# Mutating an antibody Fv against a HicA family toxin

The target was a HicA family toxin from a type II toxin-antitoxin system of Methanocorpusculaceae archaeon Ag1. Its site spanned a lysine-rich helix, a neighbouring strand and nearby loops.

Target sequence: MPVSKRKFAAVVQKKGFLEVRNRDHVIFVFTDAAGKPNAKIQTKMSHGTGNDISDRLLVFMAKQMKLGKKAELDKYIDCSISEAQYRTILRKQNFHV

Starting Fv: VH: EVQLVQSGAEVKKPGESLNISCKASGYTFTDYLIAWVRQLPGKGLEWMGIIDPGDSDTRYSPSFQGQVTISADKSISTAYLQWRSLKASDSAVYYCARTGLSGTNIFLWGRGTLVTVSS VL: QSVLTQPPSVSGAPGQRVTISCAGSSSYNIGGSLVYWYQQLPGTAPKLLIYGNIVRSSGVPDRFSGSKSGTSASLAITGLQAEDEADYYCQSMLLSDDDRTVFGTGTKVTVL

This is the structural model for those sequences.
Amino acid sequence: MPVSKRKFAAVVQKKGFLEVRNRDHVIFVFTDAAGKPNAKIQTKMSHGTGNDISDRLLVFMAKQMKLGKKAELDKYIDCSISEAQYRTILRKQNFHV
Amino acid sequence: EVQLVQSGAEVKKPGESLNISCKASGYTFTDYLIAWVRQLPGKGLEWMGIIDPGDSDTRYSPSFQGQVTISADKSISTAYLQWRSLKASDSAVYYCARTGLSGTNIFLWGRGTLVTVSS
Amino acid sequence: QSVLTQPPSVSGAPGQRVTISCAGSSSYNIGGSLVYWYQQLPGTAPKLLIYGNIVRSSGVPDRFSGSKSGTSASLAITGLQAEDEADYYCQSMLLSDDDRTVFGTGTKVTVL
């Protein structure tokens, strides 16, 4: 199923990502349990009118989110991976979250 | 300058139609969503609905579904809030607000449009 | 309907600390634990103070701070000043469908 920029943004922000922007990008930065942004865990997409995120970009975003493969990002998006489970995945990689 | 400029105050009678506007400038209109927020006299903020100006996809709070129409004209960077038949209970200040992709992060608000509906 | 509940009012003397709670029911969004805070000075549009639970908007003094605990969030104002007299609203995403948010019931801060 295609993933729109809006649907992606809603899902990640329900699970601890904060939306920020610069002149070229919409950036989602993950937050620790206290809500502090962790710049080491972030993903980005361009501004503009594209409604759906390409499969190629989803592959890059999965790596940026430390999920490795698009298949794991798909689980994150469909809520098979919870916010708590995602924090556990990150902690196993030695991220302080 | 980045801003949302709302149309002026309105004084109307019950049963009249109304279209108030929110013109964006200083940024790419289709990069953000536009929300409408009602504030009844002496009351809090009520989220009414939101539009993606890029494709006109629109979502409403259940309390406002069927009560108003939200639209946008991206060729002139303008969002609209419309009533077909005003009620006295519609007397309020109406804000447009530029939101991030999830309807939050409201860094930019219009100044509000006062709508007064009385007989 | 999901509601974010805030106390109707809080008050403090200049220099004091006040806190404003923002609590959801059991429907307070797990993934939307991110809470946003707005200040509305009399006769003006709201202004974003805090986003992402704790991050201050540009130009917001550090005497404003946000926090989150379980199903509730708080805004604290330390060193209370006369200009802080305003209405304050929290906002969060609903657990339900995309692009829907809700504002809290609002809190009037009075400086004594």
């Amino acid at each position: 199923m295609p993933v729109s920029k809006r649907k992606f943004a809603a899902v990640v922000q329900k699970k601890g990502f904060l939306e920020v922007r610069n002149r070229d990008h919409v950036i989602f930065v993950f937050t620790d349990a206290a809500g502090k942004p962790n710049a080491k865990i972030q993903t980005k997409m361009s501004h503009g009118t594209g409604n759906d995120i390409s499969d190629r970009l989803l592959v890059f975003m999965a790596k940026q989110m430390k999920l490795g493969k698009k298949a794991e990002l798909d689980k994150y998006i469909d809520c098979s991976i919870s916010e708590a489970q995602y924090r556990t995945i990150l902690r196993k990689q030695n991220f302080h979250v | 300058e980045v801003q949302l400029v709302q149309s002026g105050a309105e004084v109307k009678k019950p049963g009249e139609s109304l279209n108030i506007s929110c013109k964006a400038s200083g940024y790419t209109f289709t990069d953000y969503l536009i929300a409408w927020v009602r504030q009844l006299p002496g009351k809090g903020l009520e989220w009414m609905g939101i539009i993606d100006p890029g494709d006109s996809d629109t979502r409403y709070s259940p309390s406002f579904q069927g009560q108003v129409t939200i639209s946008a004209d991206k060729s002139i960077s303008t969002a609209y809030l419309q009533w077909r038949s005003l009620k006295a209970s519609d007397s309020a200040v109406y804000y447009c607000a530029r939101t991030g992709l999830s309807g939050t992060n409201i860094f930019l608000w219009g100044r509000g449009t006062l709508v007064t509906v009385s007989s | 309907q999901s509601v974010l509940t805030q106390p109707p009012s809080v008050s403090g003397a200049p220099g004091q600390r006040v806190t404003i709670s923002c609590a959801g029911s059991s429907s307070y969004n797990i993934g939307g634990s991110l809470v946003y805070w707005y200040q509305q000075l009399p006769g003006t549009a709201p202004k974003l103070l805090i986003y992402g639970n704790i991050v201050r908007s540009s130009g917001v003094p550090d005497r404003f701070s946000g926090s989150k605990s379980g199903t509730s969030a708080s805004l604290a104002i330390t060193g209370l000043q006369a200009e802080d007299e305003a209405d304050y609203y929290c906002q969060s995403m609903l657990l339900s469908d995309d692009d829907r948010t809700v504002f809290g019931t609002g809190t009037k801060v009075t400086v004594l």

Numbering runs sequentially along each chain, not by an antibody scheme, and residues marked heavy or light belong to the binder. Every structure and binding outcome here came from a computer model's assessment of the interface, not from measurement.

At the start, heavy D52, D55 and D57 formed salt bridges with target R6 on the helix, and light D98 paired with target K7. Heavy CDR-H3 hydrogen-bonded to target E19 on the strand, while light L34 and Y51 rested against target L18.

## Step 1: heavy N105->G + light Y51->R + light M93->T

This triple mutation scored far below the starting design. Heavy N105 had bonded to the backbone of target E19, light Y51 had touched target L18, and light M93 had lain against target A10 and K14. The variant had no reliable pose, but disturbing three contact points at once was plausibly too much.

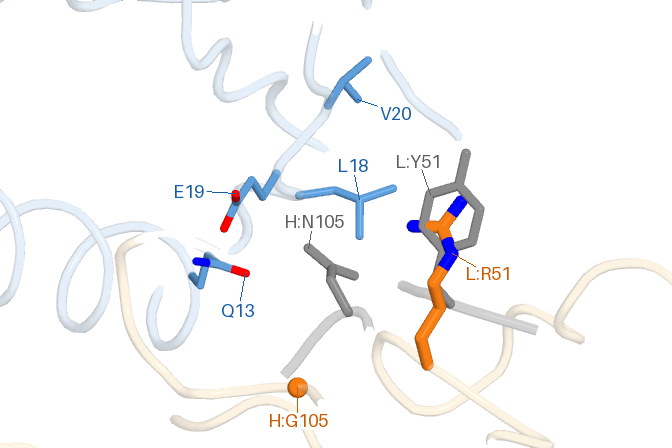
Light Y51->R and heavy N105->G near target Q13, L18, E19 and V20, with old side chains gray, new ones orange and target residues blue. Only one of the repeated predictions is pictured each time, with dashes for its possible hydrogen bonds; a bond that most other predictions lack is treated as absent in the text.

## Step 2: light G32->Y + light I54->A + light L94->E

Computed binding fell sharply with these three changes. Light I54 had covered target G35 and K36, which alanine would reach less easily, while light G32 and L94 had only grazed the helix. The model could not place the variant confidently, so the cause stayed open.

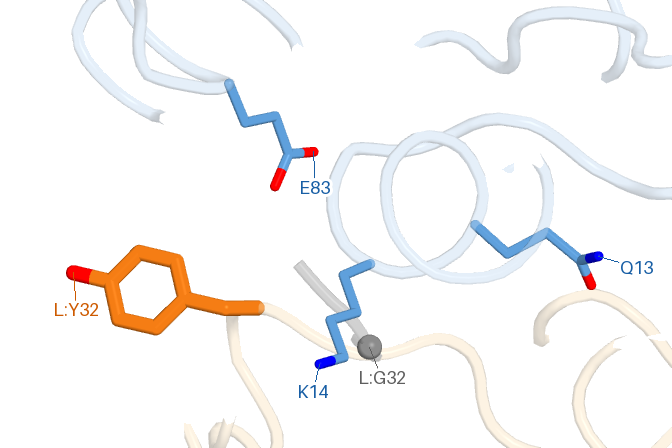
Light G32->Y, overlaid on the earlier pose, with target Q13, K14 and E83.

## Step 3: heavy G100->T

Heavy G100->T scored below the incumbent, still the starting design. The glycine had sat at the edge of contact with target E19 and R21. No dependable pose emerged, though a branched side chain may have strained a loop shape that glycine allowed.

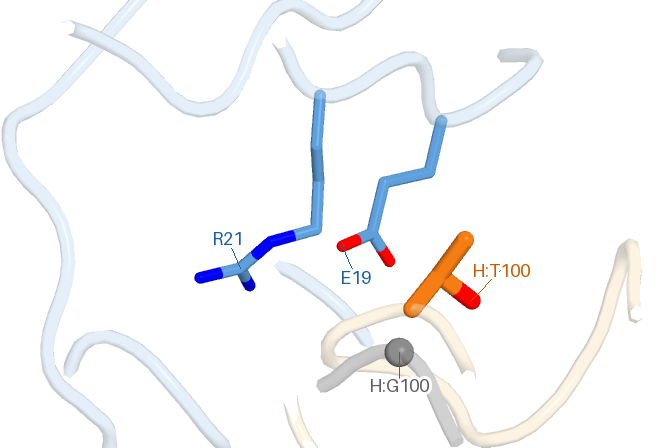
Heavy G100->T beside target E19 and R21.

## Step 4: heavy D55->Y + light N29->D

With this pair, computed binding went down. Heavy Y55 traded the salt bridge to target R6 for packing and backbone hydrogen bonds at target G50 and N51. Heavy L33 and D52 also stopped packing against that arginine, and light D29 lost a faint touch on target K14. The new loop contacts apparently did not cover the losses.

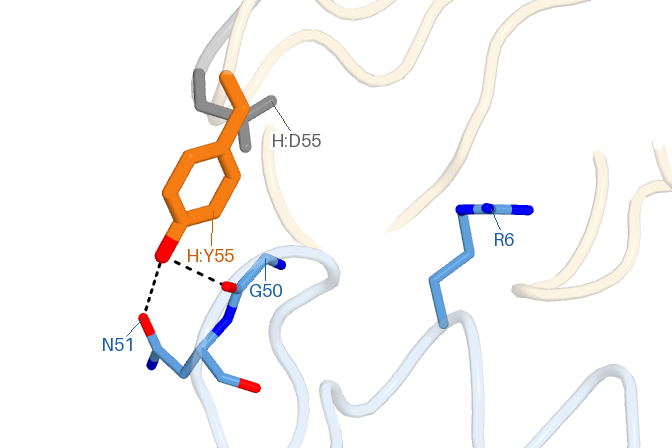
Heavy D55->Y with target R6, G50 and N51.

## Step 5: heavy D31->R + light L34->N

These two mutations raised computed binding and were carried forward. Heavy R31 kept the contacts with target R21 and H47, and bonded to the backbone of target R23 instead of G48. Light N34 still lay against target L18, and its amide added a hydrogen bond to the backbone of target F17, which a leucine side chain cannot make. Either mutation could have supplied the gain.

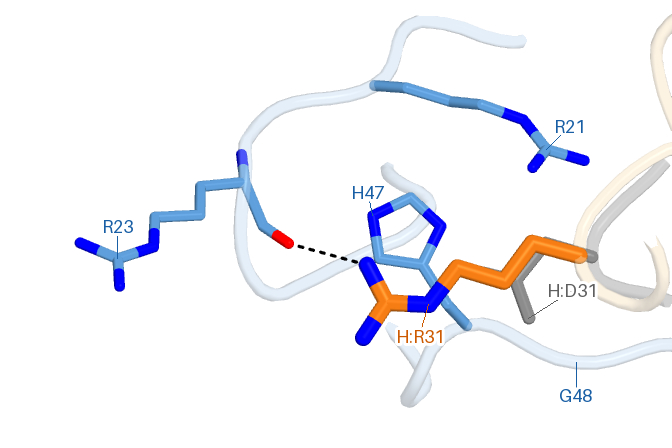
Heavy D31->R among target R21, R23, H47 and G48.

## Step 6: light G32->E + light M93->D

The two acidic substitutions scored below the new incumbent. Light E32 merely brushed target K14, and light D93 gave up methionine's packing against target A10 and K14. Heavy R31 also lost its hydrogen bonds to target R21 and R23. Despite the helix's positive charge, this patch seemed to prefer a nonpolar partner.

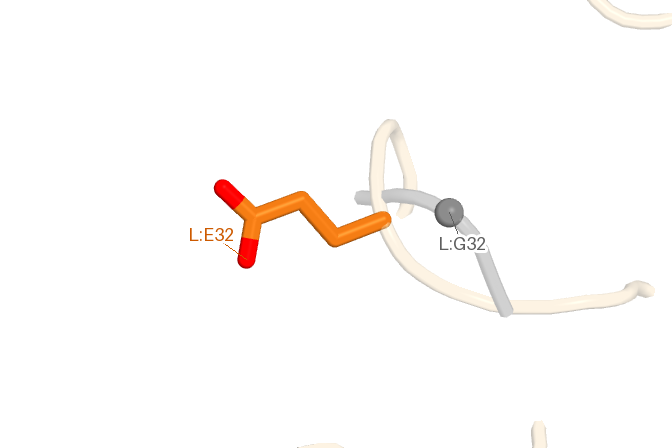
Light G32->E, with the old binder overlaid on the new pose and no target residue near enough to draw.

## Step 7: heavy D55->T + light G32->D + light Y36->G

Computed binding dropped for this combination. Heavy T55 exchanged the target R6 salt bridge for contacts with target N51, light D32 stayed marginal, and light G36 lost tyrosine's slight reach to target Q13 and L18. Heavy-chain contacts grew elsewhere, but light N34 and M93 lost packing against target L18 and K14 respectively, which may have mattered more.

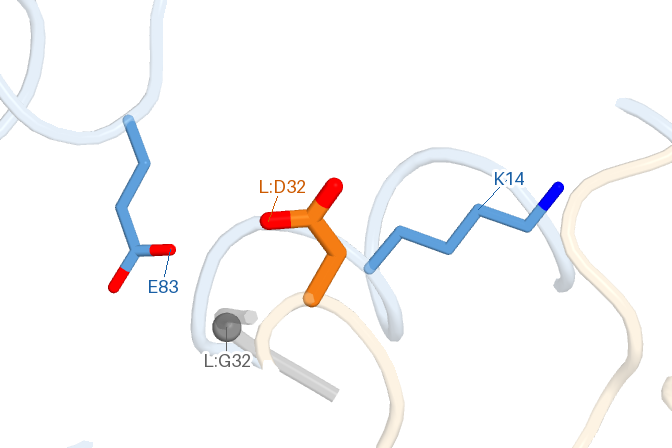
Light G32->D with target K14 and E83.

## Step 8: heavy D55->N + heavy T104->L + light S33->A

This set scored above the incumbent and replaced it. Heavy N55 hydrogen-bonded to target N51 instead of pairing with target R6, so that salt bridge was evidently dispensable. Heavy L104 and light A33 remained peripheral. Nearby, heavy L101 gained packing against target V26, and heavy S102 against target A9 and Q13. CDR-H3 may have seated better, though no single mutation could be credited.

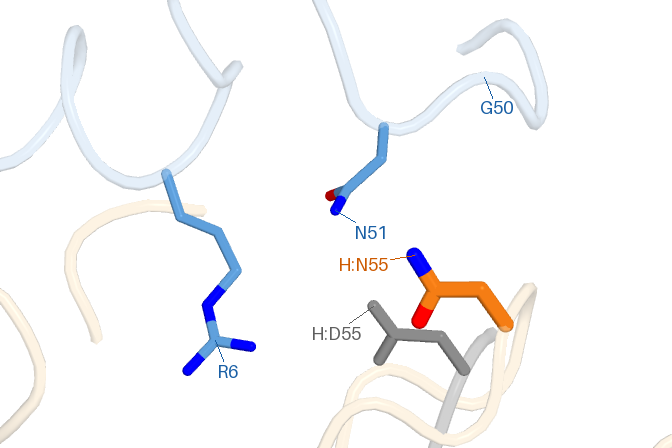
Heavy D55->N with target R6, G50 and N51.

## Step 9: heavy G100->Y

Heavy G100->Y sent computed binding far down. The ring lay against target E19, V20 and R21, but heavy S102 lost its packing against target A9 and Q13, and heavy L33 came off target R6. Bulk against the strand probably cost the fit against the helix.

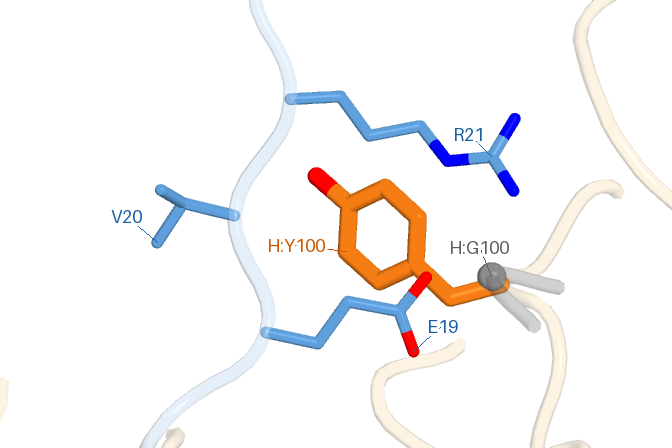
Heavy G100->Y beside target E19, V20 and R21.

## Step 10: light L94->W

Light L94->W scored about level with the incumbent and was not kept. Both residues bonded to target K14 through their own backbone, which likely explained why the larger side chain made little difference.

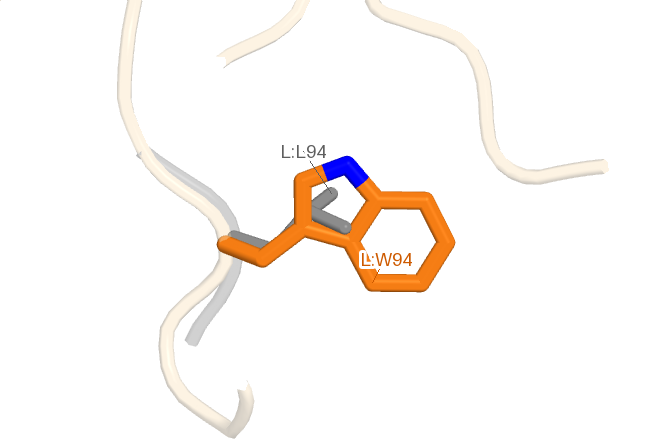
Light L94->W, with no target residue close enough to show.

## Step 11: heavy F107->L + light D98->Y

The pair landed far below the incumbent. Light D98 had formed salt bridges with target K7 and K14, whereas the uncharged tyrosine kept only the contact with target A10. Heavy residue 107 had no stable target contact in either form, yet heavy S102 lost its hold on target Q13 and E19. Lost charge pairing and an indirect CDR-H3 shift were both plausible causes.

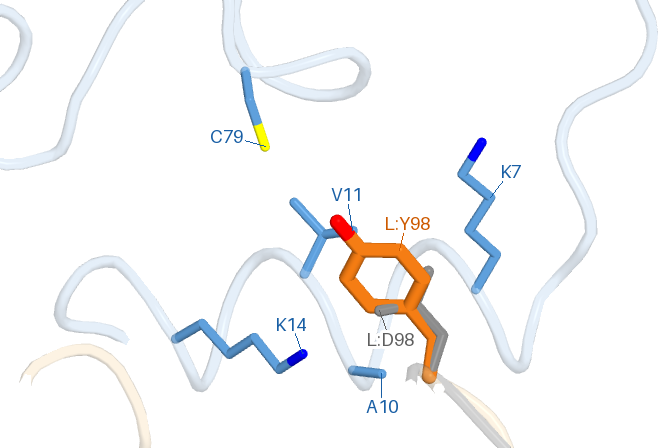
Light D98->Y with target K7, A10, V11, K14 and C79.

## Step 12: heavy G100->R + light M93->E

A large fall in computed binding followed these mutations, and no trustworthy pose was found. Arginine may have crowded the space by target E19, while glutamate replaced a methionine that had fitted against target A10, Q13 and K14.

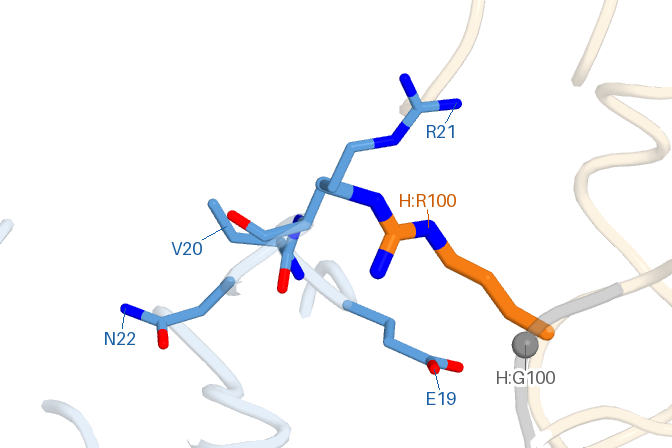
Heavy G100->R near target E19, V20, R21 and N22.

## Step 13: heavy N105->G + light Y51->L + light V55->L

Together these scored below the incumbent. Heavy G105 lost the hydrogen bond to the backbone of target E19, and light L51 no longer reached target L18. Light L55 gained packing against target P37, but that apparently could not offset those losses and fewer CDR-L3 contacts with target K7 and K14.

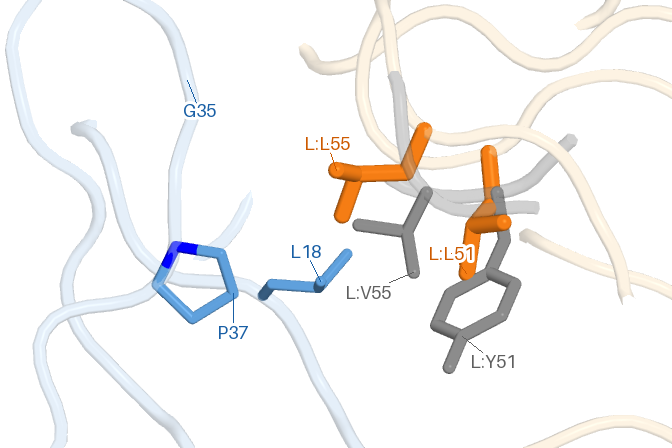
Light V55->L and Y51->L with target L18, G35 and P37.

## Step 14: heavy G100->F + heavy F107->D + light D97->Q

Computed binding went down with this trio. Heavy F100 pressed against target E19 and R21, while heavy N105 lost its bond to target E19 and heavy L33 left target R6. Light Q97 lost a backbone hydrogen bond to target K14, and heavy D107 stayed out of contact. The ring may have displaced its neighbours, but its effect was not isolated.

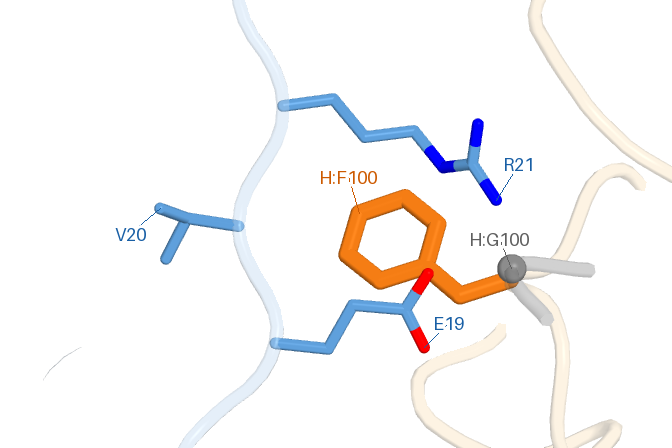
Heavy G100->F beside target E19, V20 and R21.

## Step 15: heavy P53->T

Heavy P53->T scored above the incumbent and was carried forward. Proline had made no lasting contact, whereas threonine hydrogen-bonded to target T49. The heavy T30 backbone and heavy L33 engaged that residue too, although heavy N55 and S102 lost bonds to target N51 and E19. Adding a hydroxyl and removing proline's constraint plausibly let both heavy loops close around target T49.

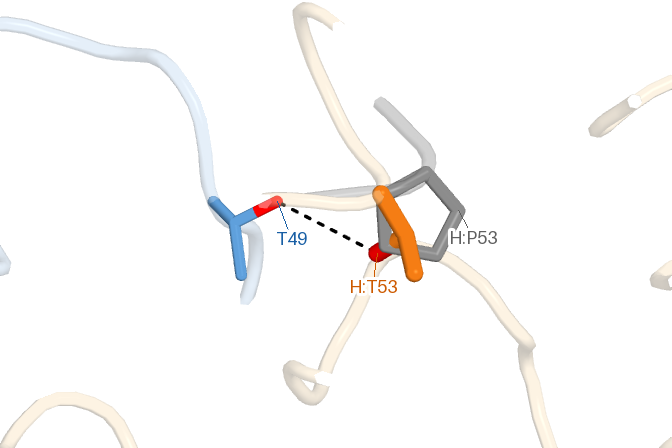
Heavy P53->T with target T49.

## Step 16: heavy G100->Y

On the updated incumbent, heavy G100->Y cut computed binding steeply. Tyrosine again met target E19, V20 and R21, and heavy L33 again lost target R6. The new bonds from heavy T30 to target T49 also vanished, suggesting that the ring shifted the heavy chain's seating.

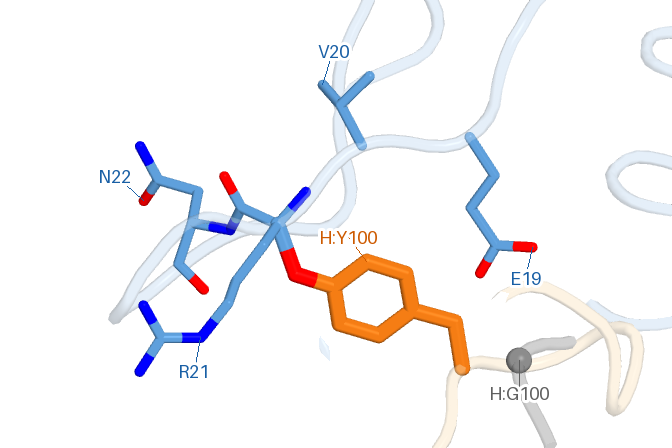
Heavy G100->Y near target E19, V20, R21 and N22.

## Step 17: light V55->N

Light V55->N left computed binding essentially unchanged, so valine stayed. Packing against target P37 gave way to glancing contacts with target L18, G35 and P37, implying that this edge contributed little.

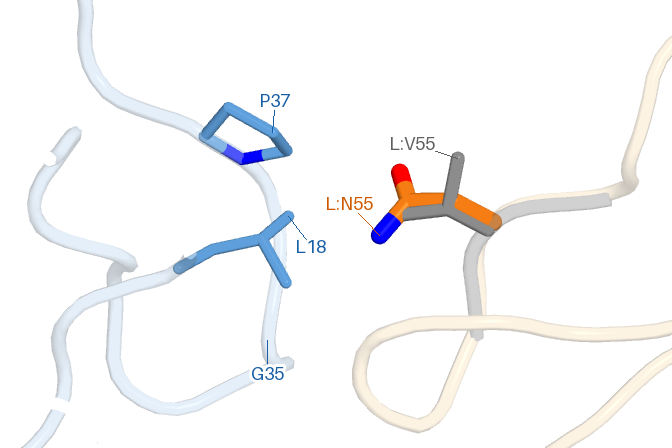
Light V55->N with target L18, G35 and P37.

## Step 18: heavy G100->Y + light L94->D

This double mutation scored far below the incumbent. Heavy Y100 leaned on target E19 and R21, and light D94 lost the backbone bond to target K14. Heavy R31 gained a salt bridge to target D24, but heavy T30 and L33 lost target T49 and R6. Given step 16, the tyrosine alone could have accounted for the fall.

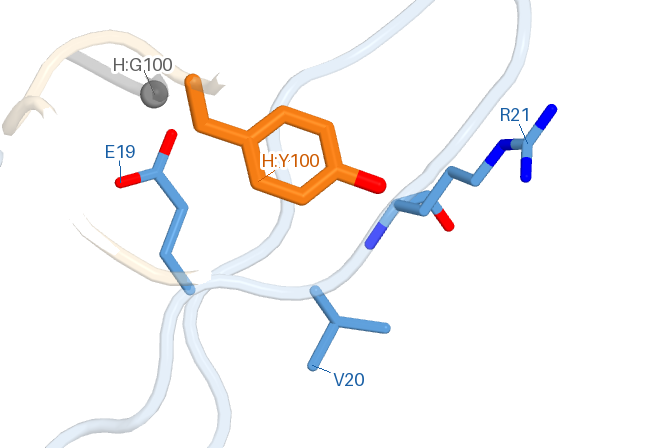
Heavy G100->Y beside target E19, V20 and R21.

## The final design and what the predictions favored

The best design came from step 15 and scored far above the start, with a confidently predicted interface. It carried heavy D31->R + P53->T + D55->N + T104->L and light S33->A + L34->N.

Final Fv: VH: EVQLVQSGAEVKKPGESLNISCKASGYTFTRYLIAWVRQLPGKGLEWMGIIDTGNSDTRYSPSFQGQVTISADKSISTAYLQWRSLKASDSAVYYCARTGLSGLNIFLWGRGTLVTVSS VL: QSVLTQPPSVSGAPGQRVTISCAGSSSYNIGGANVYWYQQLPGTAPKLLIYGNIVRSSGVPDRFSGSKSGTSASLAITGLQAEDEADYYCQSMLLSDDDRTVFGTGTKVTVL

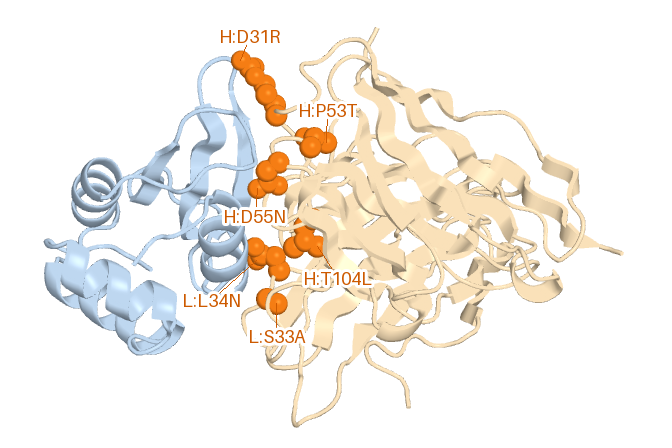
The final complex, with the target pale blue, the binder pale orange and side chains changed from the start as orange spheres.

On the target helix, the predictions favored acids placed for direct pairing: heavy D52 and D57 at target R6, and light D98 at target K7 and K14. Nonpolar heavy L33, heavy L101 and light M93 supplied the packing alongside them.

Elsewhere they favored compact hydrogen-bonding residues: heavy T53 at target T49, heavy S102 at target Q13, and light N34 and heavy N105 at the strand's backbone. Heavy R31 held target R21 and H47. Only heavy T53 was shown to help on its own, while light positions 55 and 94 tolerated asparagine and tryptophan respectively.

The clearest thing to avoid was replacing heavy G100, since every variant that did so scored lower, even when the new side chain added contacts. Extra acids in the light loops, and replacement of light M93, light D98 or heavy N105, also accompanied weaker predicted binding, although those changes were tested only in combinations.